Mutating a minibinder against a RelE/ParE family toxin

The starting design is an 85-residue helical minibinder that lays two helices and their connecting loop against a type II toxin-antitoxin RelE/ParE family toxin from Paraglaciecola. All structures and binding effects here are computed, not measured, and may be mistaken.

Starting binder: MDIQDWLELVEDSRLSPEQRLALADAFLAYVKENADELLDFLQGSYDAYPDYPGDGDGDPYTRDDVNFLAEFMARRYKRRARRLQ

Target: MVQYFTVNISEGAKQDLENIFDYIFNNSKNFSIASNFVLKLNKALVKSLSFSPTKHPIYKNKIRKFIYPQNTNYVAYFEIFDETKEVIIHIITDTKQYTRYMNLS

The two are predicted to dock like this:
Amino acid sequence: MVQYFTVNISEGAKQDLENIFDYIFNNSKNFSIASNFVLKLNKALVKSLSFSPTKHPIYKNKIRKFIYPQNTNYVAYFEIFDETKEVIIHIITDTKQYTRYMNLS
Amino acid sequence: MDIQDWLELVEDSRLSPEQRLALADAFLAYVKENADELLDFLQGSYDAYPDYPGDGDGDPYTRDDVNFLAEFMARRYKRRARRLQ
Repeated sequence: MVQYFTVNISEGAKQDLENIFDYIFNNSKNFSIASNFVLKLNKALVKSLSFSPTKHPIYKNKIRKFIYPQNTNYVAYFEIFDETKEVIIHIITDTKQYTRYMNLS
Repeated sequence: MDIQDWLELVEDSRLSPEQRLALADAFLAYVKENADELLDFLQGSYDAYPDYPGDGDGDPYTRDDVNFLAEFMARRYKRRARRLQ
């Protein structure tokens, strides 16, 4: 029996992805590099969190942490809603630069 | 205009906020009609940046990936246009 969840990205996490795009674009000066990174991160999030999202450890309260395997500097914080079979991604961040998202209380 | 020309146009900082909003809508319409062109453009640059490695076993991009990127870019440009107002 396989349980699949709909993965939804919150407005704040969409903003996070756009900030990640801007960061990579500013460093690479290349739309395709920044676009490919954001596409791959989105694909990884959807793929990993749509199937058995409880495999990812609880970080705090009901918030779980996804570590992006292809670049472990990037993490996502998400919540599972079993009633509606949804995953909502609240935050996507680069842990190497900042830890301010640690106050998810 | 090809996909390269569109991408350069939407990044032009001299456009007014109103022009950027109209351009974002036009870009979405273009991608709807020309998804394969955008897909080919992205596949050609797949391996370019060593600090952001691609998927080594590489699932090819799909129509859903193209749609995601088109909506992502349009949303980004509309947000930037609103900030300039």

On binder helix 4, F68, L69, F72 and M73 cover a largely hydrophobic target patch that includes L17, F21, V38 and L39, while binder R75, R76 and R79 face the target's acidic E11, E18 and D22. Helix 3 and the following loop run along the target helix bearing S32, N36 and K40. Mutations always refer to the binder, and each round modifies the incumbent, the best design so far.

1. Q: Binder L7 grazes target F31, and binder S45 hydrogen-bonds to target S32 and N36. What does L7->I + S45->G do? A: The pair is predicted to be advantageous and is carried forward. I7 packs against target F31, while G45 only brushes target S32. Better packing may outweigh the lost hydrogen bonds, though neither mutation is tested alone.

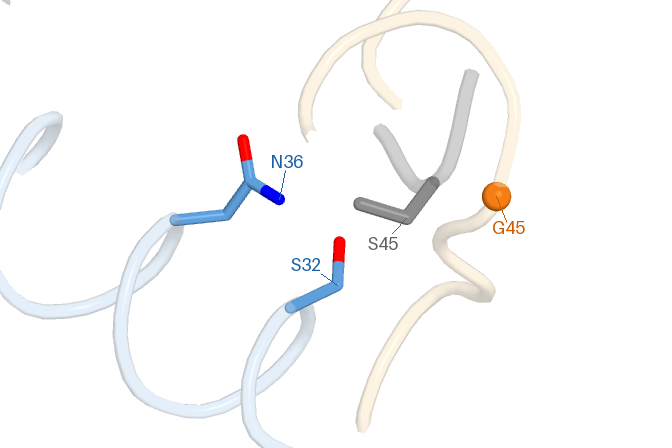
S45->G beside target S32 and N36, with the old side chain gray, the new orange and target residues blue. These views use one predicted model apiece and draw its polar contacts as dashes; the text counts only contacts that most of the models share.

2. Q: How does I7->R + R76->I fare, when I7 rests on target F31, and R76 lies against target E18 and F21 and salt-bridges target D22? A: It is predicted to be severely damaging. No reliable binding pose emerges, plausibly because a charge enters a hydrophobic contact while a paired charge disappears.

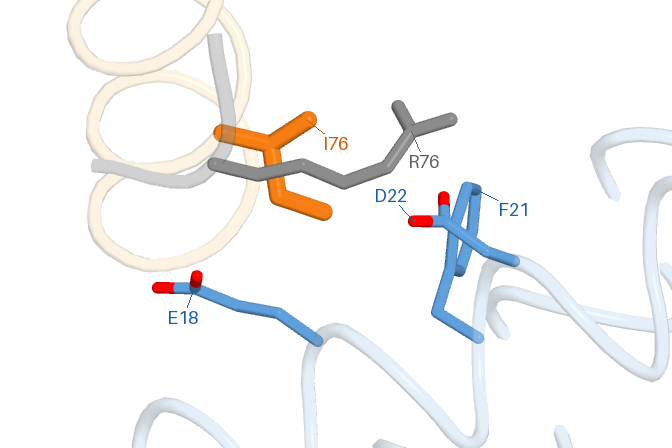
R76->I with target E18, F21 and D22.

3. Q: Binder E11 touches target F25, binder L42 skims target S32, S35, N36 and L39, and binder Y61 contacts target L39 and hydrogen-bonds to target N36. What follows from E11->A + L42->K + Y61->F? A: The prediction is strongly damaging, and the binder cannot be placed with confidence. Burying lysine or losing the tyrosine hydroxyl could contribute.

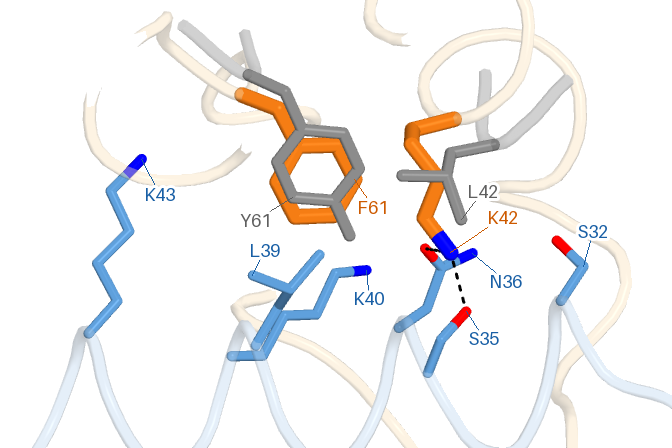
Y61->F + L42->K with target S32, S35, N36, L39, K40 and K43.

4. Q: Consider Y52->R + M73->V + R79->K. Y52 touches target F37, M73 touches target F21 and F31, and R79 engages target Q15, E18 and N19. What happens? A: The set is predicted to be severely damaging. R52 makes no lasting contact, and V73 reaches only target F31. K79 bonds to target Q15 and E18 but loses N19. Reduced cover of the target's aromatic rings may be the cost.

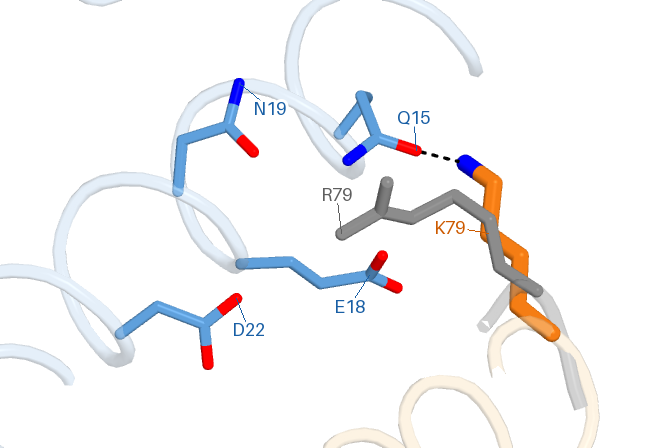
R79->K with target Q15, E18, N19 and D22.

5. Q: Binder E11 meets target F25, binder G45 grazes target S32, and binder F68 sits on target V38, L39 and N42. What of E11->H + G45->A + F68->V? A: A strongly damaging effect is predicted, with no dependable pose. Valine may be too small to replace the ring, but the other mutations could also matter.

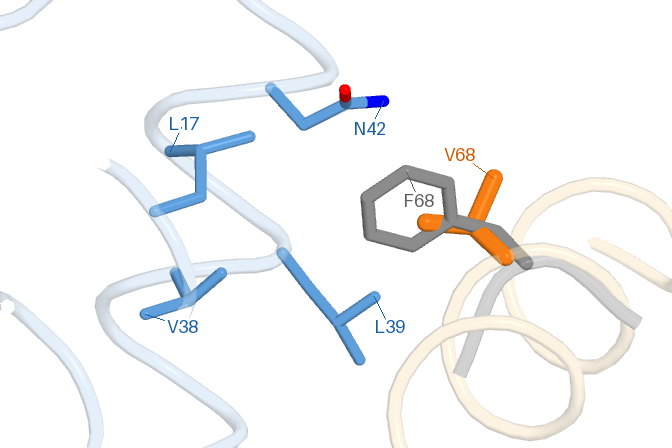
F68->V with target L17, V38, L39 and N42.

6. Q: What comes of D55->R + D65->K + R75->Y + R76->K? D55 brushes target K40, while salt bridges join D65 to target K43, R75 to target E11 and E18, and R76 to target D22. A: This is predicted to be severely damaging, and the pose shifts. K76 keeps its bridge, but Y75 merely grazes target E18, R55 finds no steady partner, and K65 sits near the like-charged target K43. Spoiled charge pairing is the likely cause.

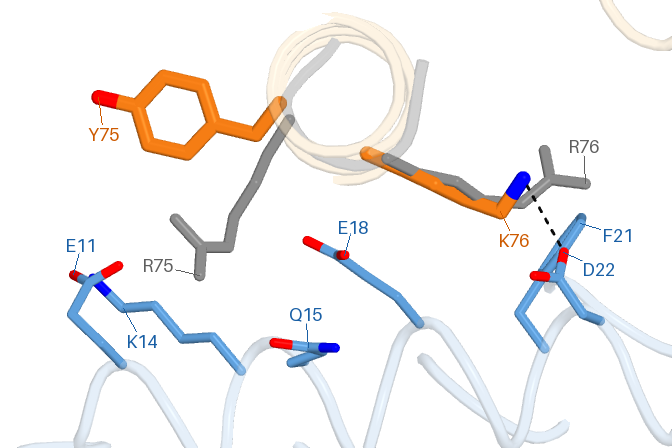
R76->K + R75->Y with target E11, K14, Q15, E18, F21 and D22.

7. Q: With binder I7 against target F31 and binder L42 lightly touching target S32, S35, N36 and L39, how does I7->L + L42->K turn out? A: It is predicted to be strongly damaging, leaving the pose uncertain. Since the starting design docks with leucine at position 7, suspicion falls on the lysine.

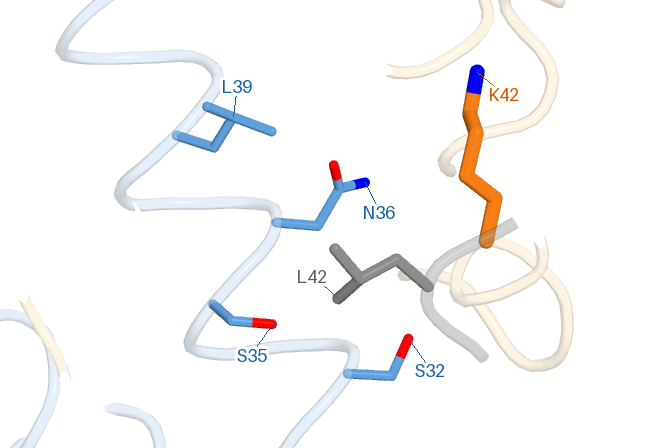
L42->K with target S32, S35, N36 and L39.

8. Q: Take D55->P + M73->R + R76->K + R79->E. D55 grazes target K40, M73 covers target F21 and F31, and the arginines pair with target D22 and E18, respectively. What results? A: The combination is predicted to be damaging. R73 and K76 both bridge to target D22, but E79 puts negative charge beside target E18, and binder F68 loses target V38. These costs may outweigh the added pairing.

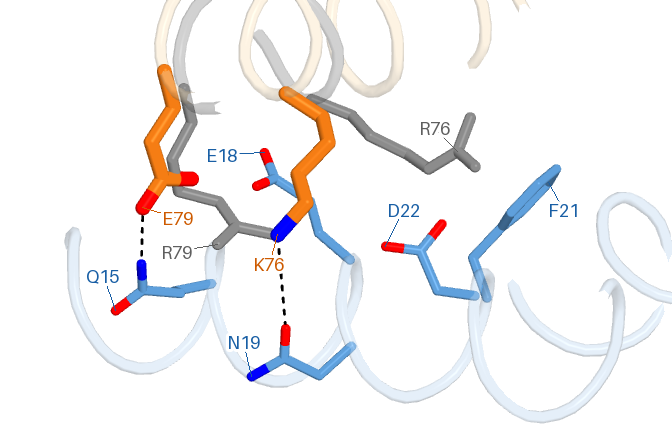
R76->K + R79->E with target Q15, E18, N19, F21 and D22.

9. Q: Binder Y61, F68 and L69 all touch target L39, and Y61 hydrogen-bonds to target N36. What does Y61->F + F68->Y + L69->N bring? A: Severely damaging is the prediction. No trustworthy pose is found, so contacts cannot explain it, although extra polarity against a hydrophobic patch is one possibility.

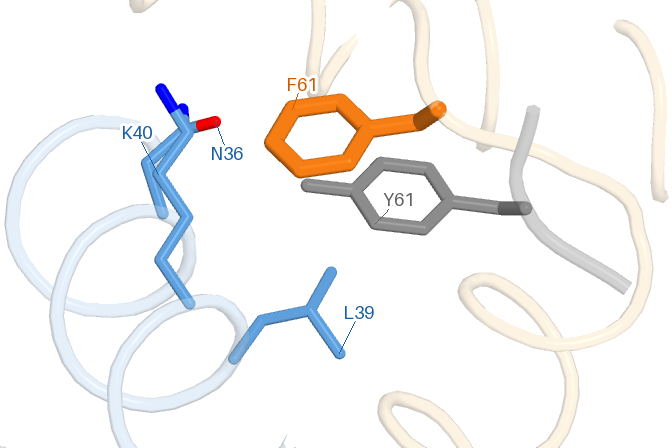
Y61->F with target N36, L39 and K40.

10. Q: What about Y52->L + R76->L + R79->Q + L84->P? Y52 rests on target F37, the arginines bridge to target D22 and E18, and L84 has no steady contact. A: The set is predicted to be damaging. L52 loses its contact, L76 keeps packing without a charge, and Q79 only skims target Q15 and E18. A new bridge from binder R80 to target D22 apparently does not compensate.

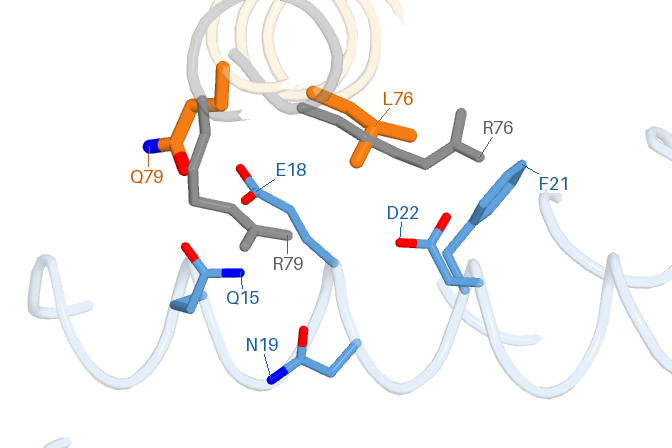
R76->L + R79->Q with target Q15, E18, N19, F21 and D22.

11. Q: Binder L42 brushes target S32, S35, N36 and L39, and binder P53 lies against target Q70. How does L42->N + P53->H do? A: It is predicted to be strongly damaging, with no convincing placement. Position 42 may need leucine's hydrophobic bulk, though the histidine could share the blame.

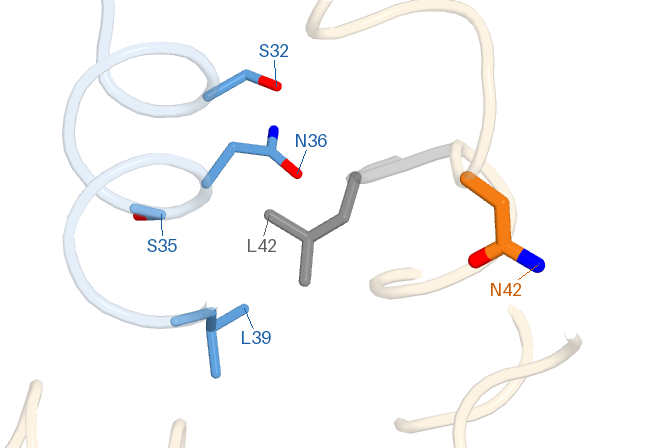
L42->N, laid onto the earlier design's pose, with target S32, S35, N36 and L39.

12. Q: What comes of Y46->Q + Y49->I + P53->L + F68->W? Y46 touches target N36, Y49 target S28 and I33, P53 target Q70, and F68 target V38, L39 and N42. A: The set is predicted to be advantageous and becomes the incumbent. W68 additionally reaches target L17, while L53 packs against target I24 and F37 and makes a backbone hydrogen bond with target N71. Q46 hydrogen-bonds to target K40, and I49 meets target N36. Broader hydrophobic cover probably helps, but the credit belongs to the set.

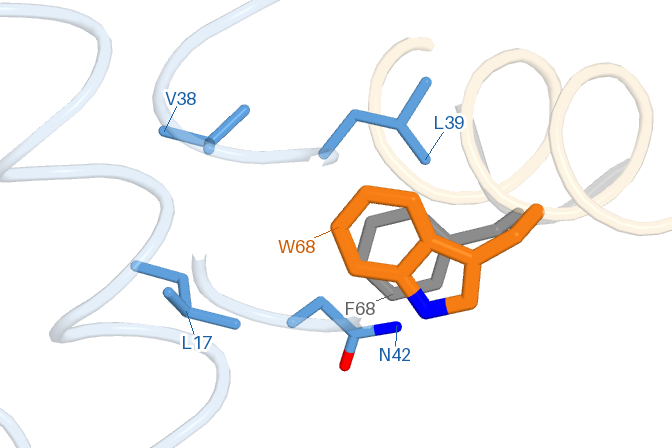
F68->W with target L17, V38, L39 and N42.

13. Q: Binder L69 now rests on target S35, and binder M73 on target F21 and F31. What does L69->S + M73->S do? A: The pair is predicted to be tolerated, roughly level with the incumbent, which stays. S69 hydrogen-bonds to target S35, and S73 hardly reaches target F31. The new bond may offset lost packing, or that packing may matter little.

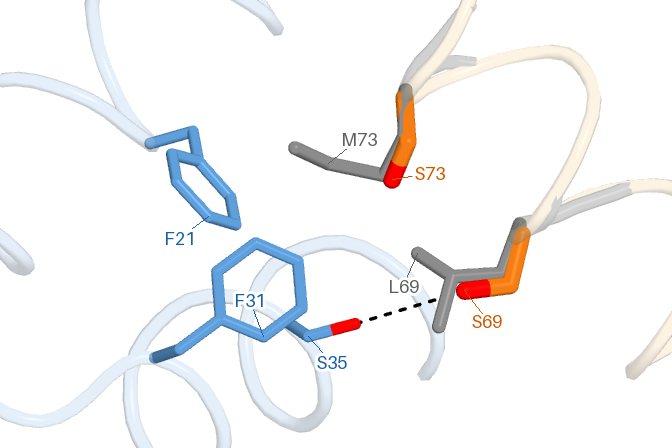
M73->S + L69->S with target F21, F31 and S35.

14. Q: How does V10->I + A48->L + Y77->A fare, when V10 has no steady contact, A48 grazes target I33 and Y77 grazes target F31? A: An advantageous effect is predicted, and all three are kept. L48 packs against target I33, while I10 and A77 make no lasting contact. Binder F41 and L42 engage the target more closely, although binder Q46 loses its hydrogen bond and binder M73 leaves target F21. Helix 3 may be better seated.

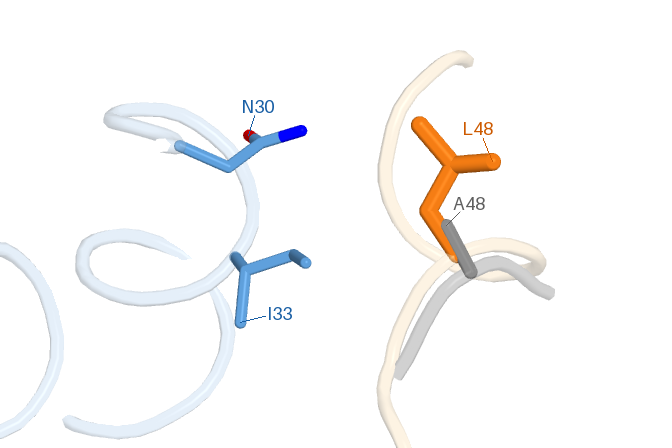
A48->L with target N30 and I33.

15. Q: Binder L38 has no steady target contact, and binder L69 touches target S35. What follows from L38->T + L69->S? A: This is predicted to be damaging. S69 only brushes target L39, and binder L42 loses its packing on target S35, N36 and L39. Because L69->S is tolerated in round 13, threonine may be unsettling helix 3, though the background differs.

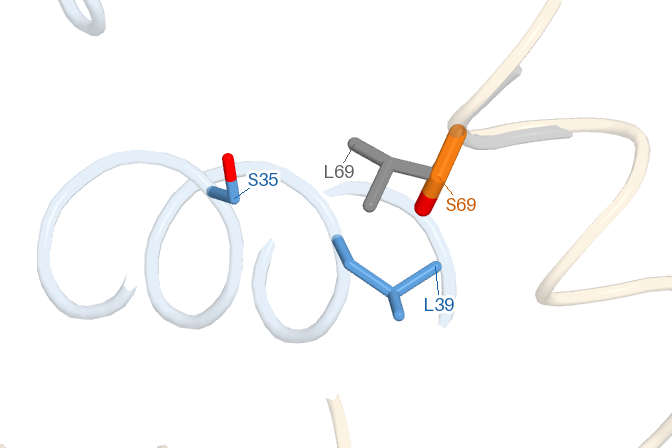
L69->S with target S35 and L39.

16. Q: Consider I7->T + F41->L + L42->V + R75->Y. I7 touches target F31, F41 target F31 and S32, and L42 target S35, N36 and L39, while R75 bridges target E11 and E18. What happens? A: The prediction is severely damaging. T7, L41 and V42 each give up packing, and Y75 hydrogen-bonds to target E11 but forms no salt bridge. Both kinds of loss probably count.

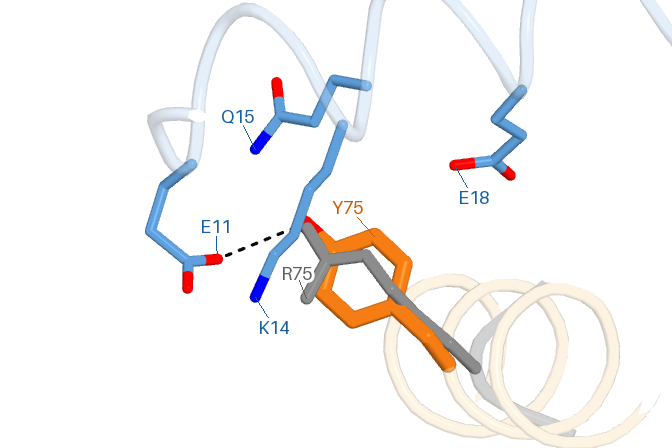
R75->Y with target E11, K14, Q15 and E18.

17. Q: Binder Y61 hydrogen-bonds to target N36 and also touches target L39, K40 and K43, while binder Q19 and R63 lack steady contacts. What of Q19->E + Y61->I + R63->E? A: It is predicted to be tolerated, and the incumbent stands. I61 only grazes target N36, but binder D57 gains a salt bridge to target K47 and binder P60 a backbone hydrogen bond to target K43. The loop may be compensating.

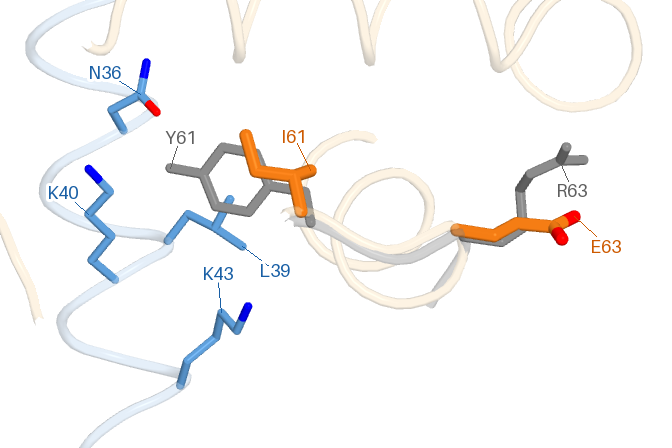
Y61->I + R63->E with target N36, L39, K40 and K43.

The best design overall comes from round 14 and carries the mutations of rounds 1, 12 and 14. Its predicted binding is far better than the start's, with a confidently modelled interface.

Final binder: MDIQDWIELIEDSRLSPEQRLALADAFLAYVKENADELLDFLQGGQDLIPDYLGDGDGDPYTRDDVNWLAEFMARRAKRRARRLQ

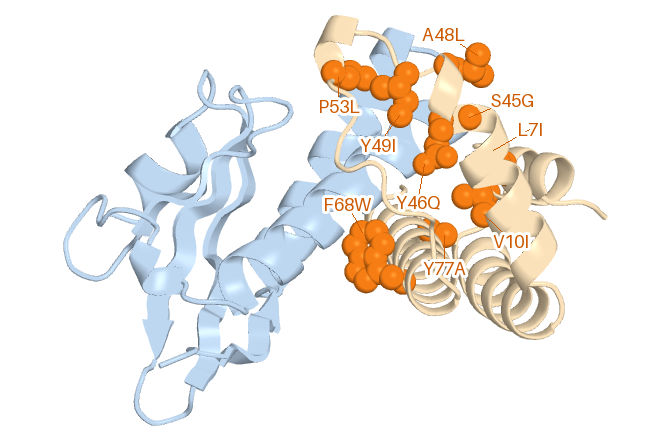
The final complex, with the target pale blue, the binder pale orange and side chains that differ from the start as orange spheres.

Every round combines mutations, so preferences at single positions are inferences. The predictions favor large aromatics at binder positions 68 and 72, over target L17 and V38. They also favor arginines at 75, 76 and 79 facing target E11, E18 and D22, and an acid at 65 opposite target K43. Around these, they favor hydrophobic binder side chains: I7 and F41 on target F31, L42 by target L39, L48 on target I33, and L53 on target I24 and F37. Binder positions 61, 69 and 73 look more permissive, depending on the accompanying mutations. The predictions argue against polar or smaller residues at 7 and 42, shrinking 68, and removing or reversing the paired charges.